The target is a bacterial putative ribose-5-phosphate isomerase B.

Target sequence: MSKTIVIGSDHGGFNLKKVLIEALQDWGYTVEDEGPDCLDSCDYPLFAAKVVDKIKADNEKLGVLICGTGQGMTMTANRMGVRAALCTNEFLARMSREHNDARILCLGERVTGQGVALGILKAFLETDFGGDRHQRRIDLIDTVSK

Starting minibinder sequence: QYEYSREEYFYMFLRDLRELFQNSRLEYEYLREEGSEDEEFERARESYRRQLRGIVEFYRKRISQ

Modelled complex:
């Protein structure tokens, strides 16, 4: 089943974004690249918002956001109301999906090697949400944030 | 064609291997502390193997260029 992955970065995550797009396409995913298309300095919240908006609009899409450390992307996406997980290893990616139903994977190009990031991305995409008792807890995220 | 030199990719490869090893150790320690069942340890071992193969393939292409 081909799923659509929405991806964005700022200039600090641009090179890793290109690597991940190539891998996603090789793995058979449809990729929607929200930018940027060059290394010029840019503001990460603008690209985070583009990805978040598409994820909100389609429950079947997953997102990827990359910046220097991944922190700003993570903060922006969560503040906009889409569960985003900063993952520095494959285990965190699996847990973020299985337990927390994260919809957006966040990565930092300066803190995670490109080959390691491929494994993190693959684990994120191939792990399903576990449901059950996890659903109640993630619903509380929305309740307490009001 | 690639953003980095052959020598730069080799350094990145070595760094990624170290990173993978550290991540795998952390996961194994977590599973041990949780009292996880054998199936979870087997899954972690397969994850390590898959990640190792992916890292090798990614950098082999770039170093051989």
């Amino acid at each position: 089943m081909s799923k659509t992955i929405v991806i964005g970065s700022d200039h600090g995550g641009f090179n890793l974004k290109k690597v991940l797009i190539e891998a996603l396409q090789d793995w058979g995913y449809t990729v929607e690249d929200e930018g940027p298309d060059c290394l010029d300095s840019c503001d990460y919240p603008l690209f985070a918002a583009k990805v978040v908006d598409k994820i909100k609009a389609d429950n079947e899409k997953l997102g990827v956001l990359i910046c220097g450390t991944g922190q700003g992307m993570t903060m922006t996406a969560n503040r906009m109301g889409v569960r985003a997980a900063l993952c520095t290893n494959e285990f965190l990616a699996r847990m973020s999906r299985e337990h927390n139903d994260a919809r957006i994977l966040c990565l930092g190009e300066r803190v995670t090697g490109q080959g390691v990031a491929l494994g993190i991305l693959k684990a994120f995409l191939e792990t399903d949400f576990g449901g059950d008792r996890h659903q109640r807890r993630i619903d509380l995220i929305d309740t307490v944030s009001k | 064609q690639y953003e980095y030199s052959r020598e730069e990719y080799f350094y990145m490869f070595l760094r990624d291997l170290r990173e993978l090893f550290q991540n795998s150790r952390l996961e194994y320690e977590y599973l041990r502390e949780e009292g996880s069942e054998d199936e979870e340890f087997e899954r972690a071992r397969e994850s390590y193997r898959r990640q190792l193969r992916g890292i090798v393939e990614f950098y082999r292409k770039r170093i051989s260029q």

All structures and binding outcomes here are computed rather than measured, with designs compared by how a model scores their interface.

## Variant 1: E27I

Binder residue E27, on the first helix, rests against target F91 and forms a salt bridge with target R94. With E27I, predicted binding is essentially unchanged, and the starting design stays in place. Isoleucine keeps the F91 contact but gives up the salt bridge, while binder R43 comes to lie against R94. The charge at position 27 therefore seems dispensable, perhaps because other contacts compensate.

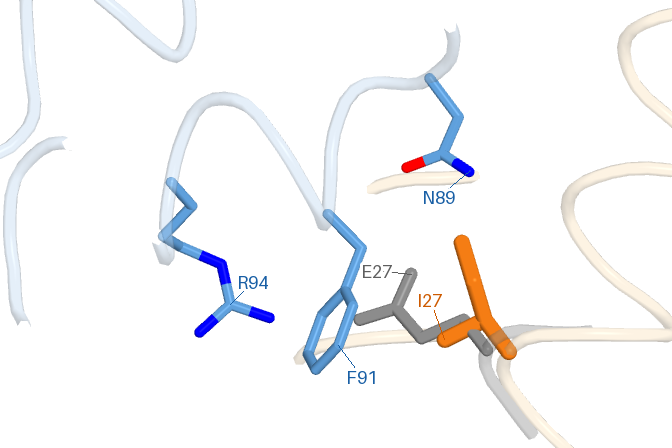
Close-up of E27I, with the old side chain in gray, the new one in orange, and target N89, F91 and R94 in blue. Only one of the repeated predictions is pictured each time, with dashes for its possible hydrogen bonds; the text goes by what most predictions agree on, which may be fewer bonds.

## Variant 2: G35E

G35E places an acidic side chain in a binder loop, where glycine has no steady contact with the target. The variant scores level with the starting design and is not kept. Glutamate finds no partner on the target either, which probably explains the indifference.

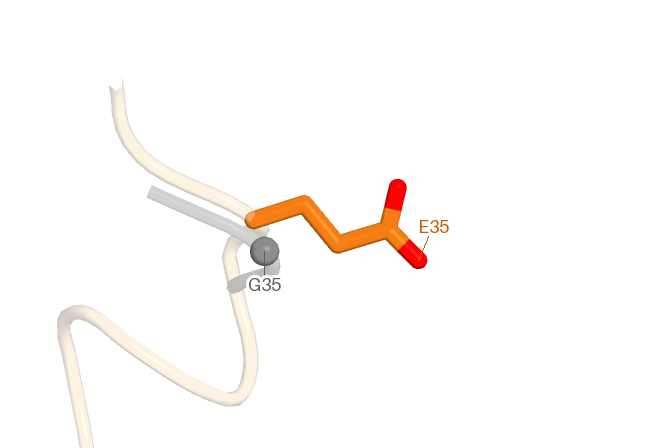
Close-up of G35E, with no target residue near enough to draw.

## Variant 3: L31V

L31V shortens a first-helix leucine that does not engage the target. Predicted affinity holds about steady, so leucine stays. Valine also remains clear of the target, and although its branched shape generally suits helices less well, it appears tolerated here.

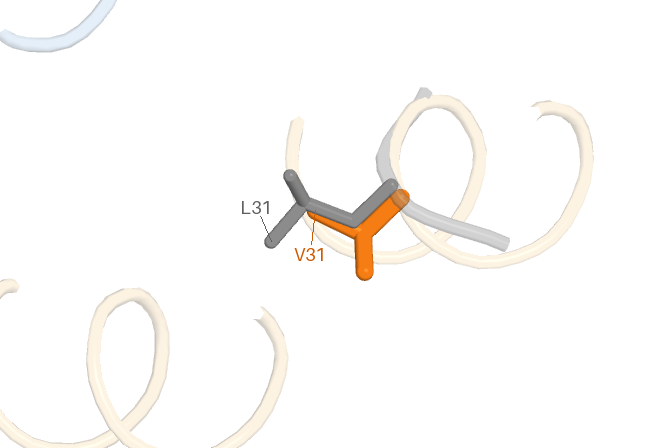
Close-up of L31V, with no target residue in drawing range.

## Variant 4: Y11D/F13L

Y11D/F13L replaces two aromatic residues on the binder's first helix, neither in lasting contact with the target. Predicted affinity falls sharply, and the pair is dropped. The model cannot place this variant reliably on the target. The rings may support the binder's own fold, but the interface contacts offer no explanation, and neither substitution is tested alone.

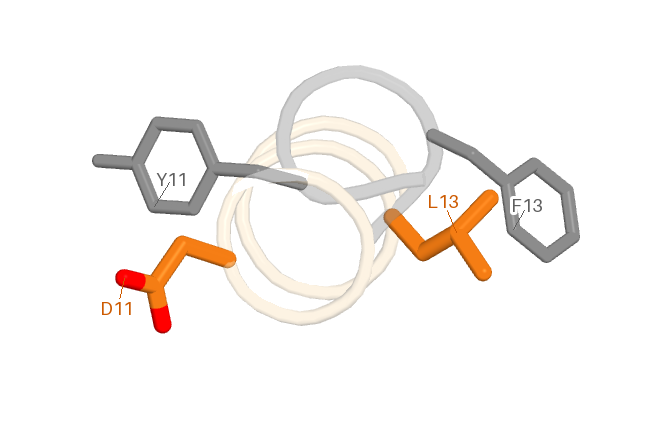
Close-up of Y11D/F13L, with no target residue close enough to show.

## Variant 5: M12F/Q51K

M12F/Q51K alters both helices. Binder M12 lies against target Q114, while binder Q51 touches target E90 and hydrogen-bonds to it. The variant scores far below the starting design and is discarded. Its binding geometry is too uncertain to read. Lysine might seem a natural partner for E90, but either it or the rigid phenylalanine ring could fit poorly in the available space.

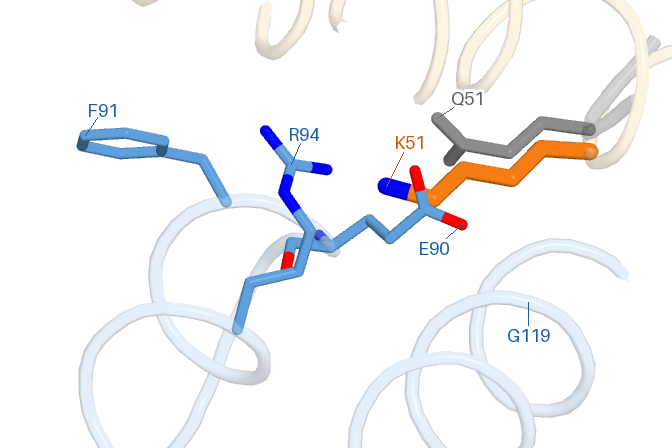
Close-up of Q51K, with the variant laid onto the earlier design's pose, showing target E90, F91, R94 and G119.

## Variant 6: E46A/Y48F

E46A/Y48F removes a charge and a hydroxyl from second-helix residues that have no regular partner on the target. Predicted binding is reduced, and neither substitution is retained. The new side chains do not engage the target either, so direct contacts leave the loss unexplained.

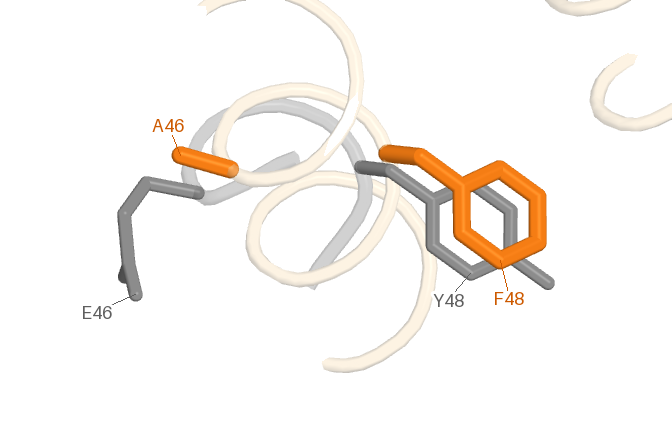
Close-up of E46A/Y48F, with no target residue near enough to appear.

## Variant 7: M12F/E27S

M12F/E27S changes the methionine that touches target Q114 and the glutamate that meets target F91 and R94. A large fall in predicted affinity rules the pair out, and no dependable bound structure emerges. Both variants containing M12F fare badly, which casts suspicion on it without isolating it. Serine may also be too short to reach F91.

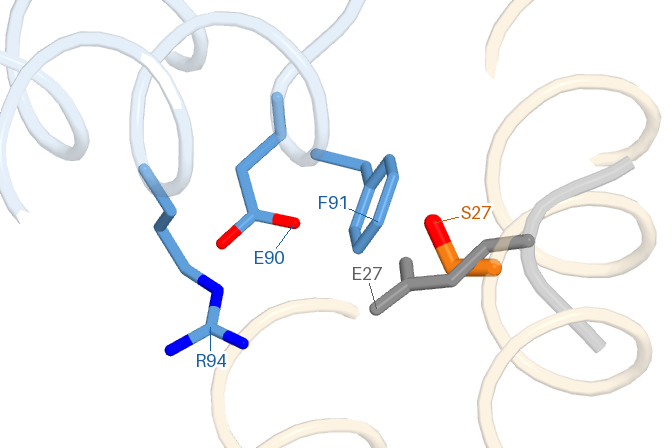
Close-up of E27S with target E90, F91 and R94.

## Variant 8: F58W

Binder F58, on the second helix, nestles against target V19, Q114 and L118, and F58W enlarges its ring system. Predicted binding is greatly reduced, so phenylalanine stays. The model finds no convincing placement for the variant. A plausible reading is that tryptophan is too bulky for this largely nonpolar patch.

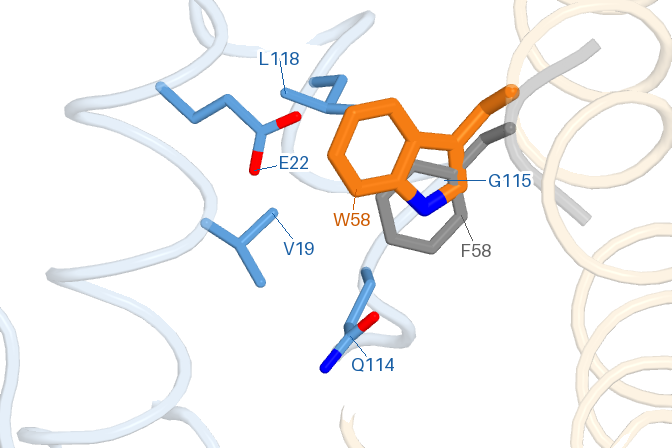
Close-up of F58W with target V19, E22, Q114, G115 and L118.

## Variant 9: F58M

F58M offers the same patch, target V19, Q114 and L118, a flexible chain in place of the ring. It scores far below the starting design and is set aside. Methionine still reaches Q114 and L118 but misses V19, and binder D16 loses its hydrogen bond to the backbone of target V116. Hydrophobicity alone seems insufficient, and a six-membered ring may be the shape that spans the patch.

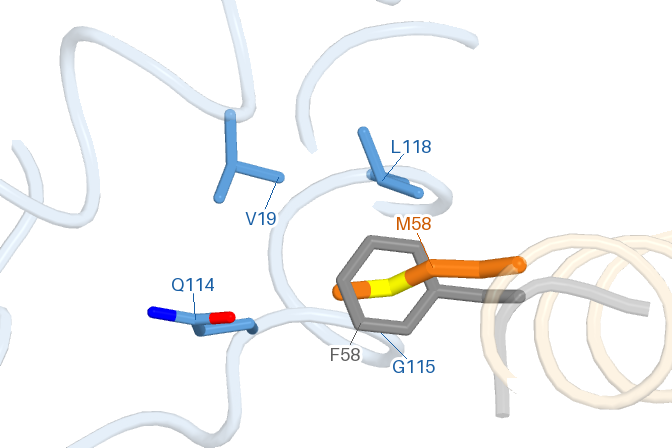
Close-up of F58M with target V19, Q114, G115 and L118.

## Variant 10: R50Y/I55T

On the binder's second helix, R50 forms a salt bridge with target E90, and I55 covers target G115. With R50Y/I55T, predicted affinity falls, and the pair is not adopted.

Y50 trades the salt bridge for packing and a hydrogen bond with target K122, while T55 only grazes target G115 and V116. Binder L20 and Y59 gain contacts with V116 and G115 respectively, and binder E27 ends up near the like-charged E90. The lost charge pair or the looser cover over G115 could each outweigh the added contacts.

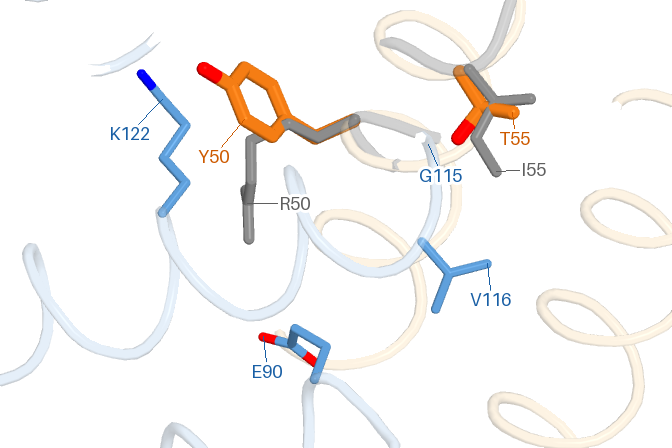
Close-up of R50Y/I55T with target E90, G115, V116 and K122.

## Variant 11: D16N

Binder D16, on the first helix, sits against target G113 and V116 and hydrogen-bonds to the backbone of G115 and V116. D16N keeps its size but removes its charge. Predicted binding is severely reduced, and aspartate is retained.

The variant has no trustworthy docked position, but the original geometry suggests a reason. G115 and V116 lie at the start of a target helix, where exposed backbone NH groups favor a negative partner. A neutral amide probably caps that helix less well.

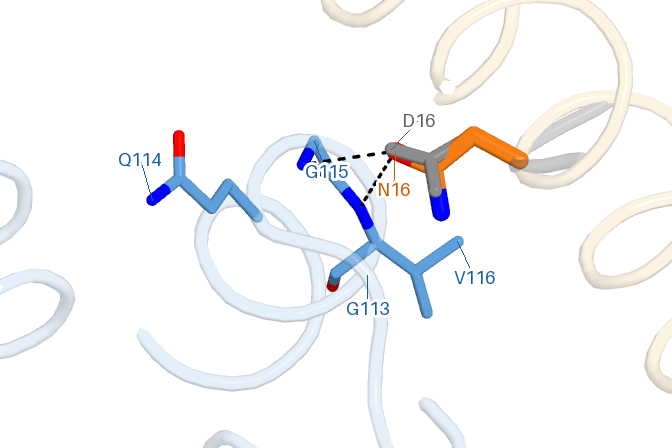
Close-up of D16N with target G113, Q114, G115 and V116.

## Variant 12: E27D/I55Q

E27D/I55Q shortens the acid that meets target F91 and R94 and makes the residue over target G115 polar. The pair scores far below the starting design and goes no further. With the complex poorly defined, new contacts cannot be assigned. A shorter reach toward F91, the loss of nonpolar cover on G115, or both may be responsible.

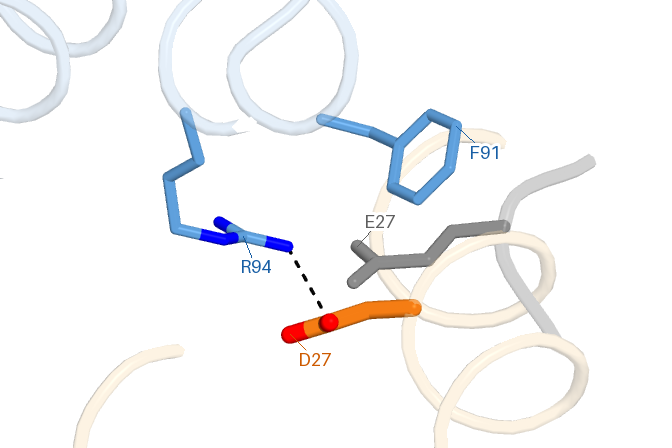
Close-up of E27D with target F91 and R94.

## Variant 13: E27Y

E27Y puts an aromatic ring where glutamate touches target F91 and pairs with target R94. Predicted affinity falls steeply, leaving the starting sequence as the best design so far. The model does not settle on a bound arrangement. Since isoleucine gives up the same salt bridge without penalty, tyrosine's bulk or shape is a likelier cause than the missing charge.

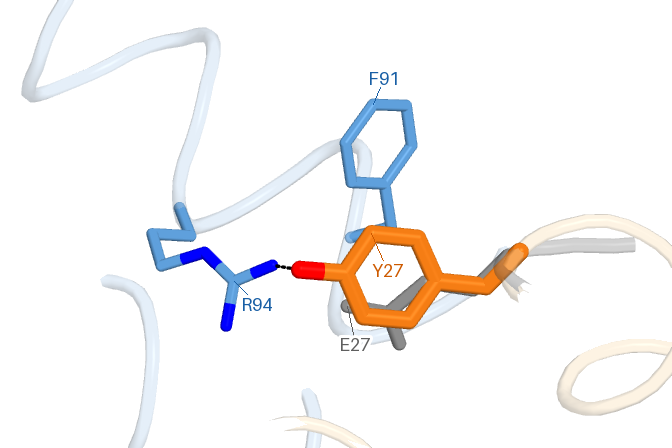
Close-up of E27Y with target F91 and R94.

## Variant 14: G54I/F58Y

G54I/F58Y changes two positions a turn apart on the second helix. Binder G54 makes no consistent target contact, and F58 lies on target V19, Q114 and L118. Predicted binding is improved, and this variant becomes the best design so far.

I54 reaches target L118, G119 and K122. Y58 keeps the ring's contacts and adds a hydrogen bond to Q114, while binder Y59 settles against target G115. Against these gains, binder E19 and Q51 lose their hydrogen bonds to target G113 and E90 respectively, and binder E27 approaches E90's negative charge. Filling the space beside the target helix and adding a hydroxyl may both help, but their shares cannot be separated.

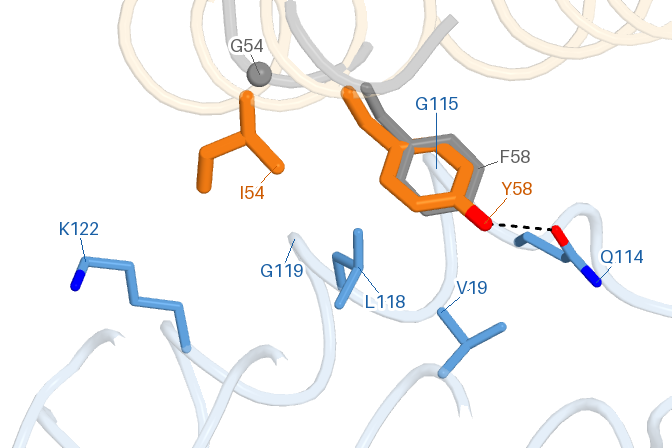
Close-up of G54I/F58Y with target V19, Q114, G115, L118, G119 and K122.

## Variant 15: Q1S

Q1S trims the binder's first residue, which has no stable contact with the target. The variant scores about the same as the G54I/F58Y design and is not carried forward. Serine is equally uninvolved, as might be expected at a loose chain end.

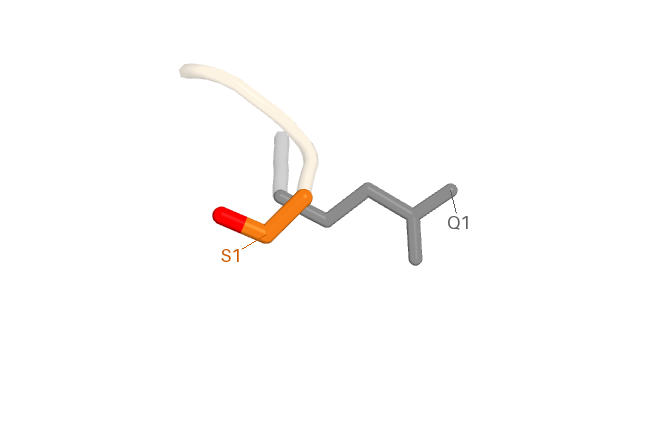
Close-up of Q1S, with no target residue near enough to draw.

## Variant 16: E19L/N23I

E19L/N23I makes two polar first-helix residues hydrophobic. In the best design so far, E19 leans on target V116 and N23 on target N89. Predicted binding is much reduced, so both originals stay. The variant's position on the target is unresolved. The nearby target loops present polar groups that may suit polar neighbors better, though either substitution could account for the loss.

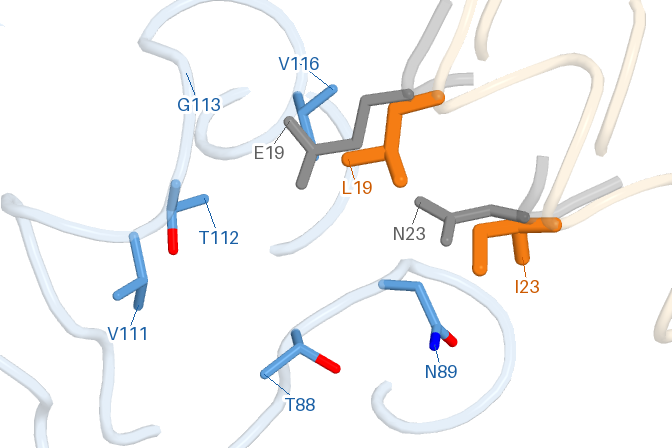
Close-up of E19L/N23I with target T88, N89, V111, T112, G113 and V116.

## Variant 17: E27I

E27I returns in the G54I/F58Y background, where binder E27 touches target F91 and pairs with R94 but also lies near target E90. Predicted affinity is practically unchanged, and glutamate remains. Isoleucine keeps only the F91 contact. Losing an attraction and a repulsion together may roughly cancel, or packing on F91 may simply matter more than charge.

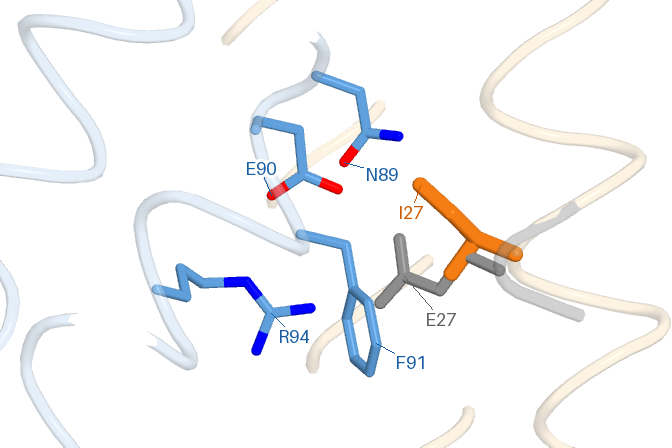
Close-up of E27I with target N89, E90, F91 and R94.

## Variant 18: Q22G

Q22G removes a first-helix side chain that has no persistent contact with the target. Predicted affinity rises over that of the best design so far, and the substitution is kept. Glycine makes no steady contact either, so contacts do not explain the gain. Because glycine usually destabilizes helices, this result is a poor basis for a general rule.

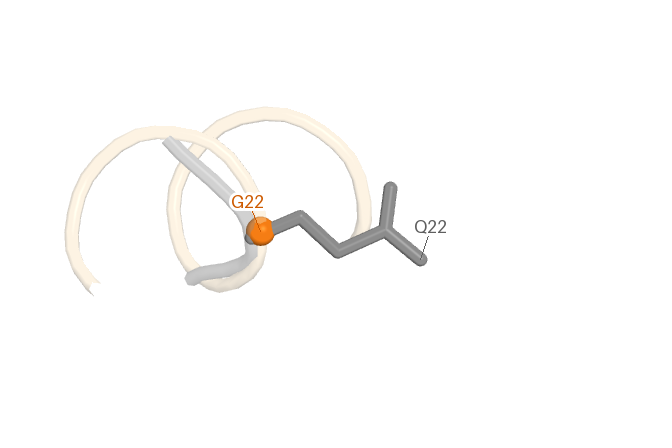
Close-up of Q22G, with no target residue close enough to show.

## The resulting design

The best design overall carries Q22G/G54I/F58Y. It scores far above the starting design, and its interface is modelled with confidence.

Final sequence: QYEYSREEYFYMFLRDLRELFGNSRLEYEYLREEGSEDEEFERARESYRRQLRIIVEYYRKRISQ

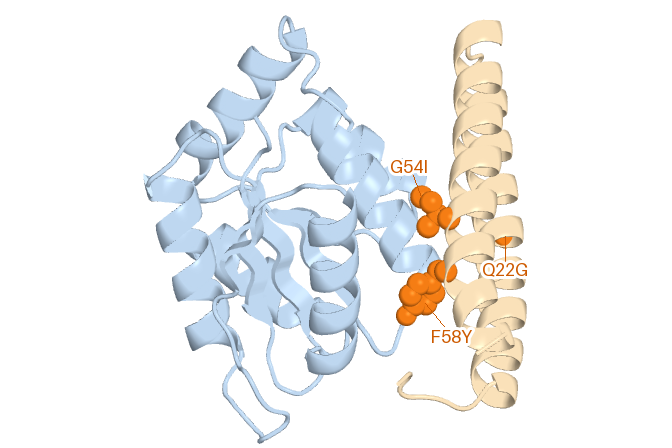
The whole final complex, with the target in pale blue, the binder in pale orange, and side chains that differ from the start as orange spheres.

## What the predictions favor

The predictions favor a binder fitted closely around the target helix that begins at Q114. Binder position 16 calls for aspartate to meet the backbone of target G115 and V116. Position 58 favors phenylalanine or tyrosine across target V19, Q114 and L118, and the best-scoring design pairs tyrosine with an isoleucine at 54 that covers target L118, G119 and K122. Binder M12, I55 and Y59 complete this packing, with polar E19 and N23 alongside.

Around target E90, F91 and R94, binder position 27 accepts glutamate or isoleucine, both of which reach F91. In the final model, binder R43, R50 and R62 pair with target E98, E90 and E22 respectively, although none is tested alone.

The clearest things to avoid are asparagine at binder position 16, tryptophan or methionine at 58, and tyrosine at 27. Paired substitutions warn less directly against polar residues at 55, phenylalanine at 12, and hydrophobic residues at 19 and 23 together. Positions outside the interface also deserve care, since replacing binder Y11 and F13 together greatly reduces predicted binding.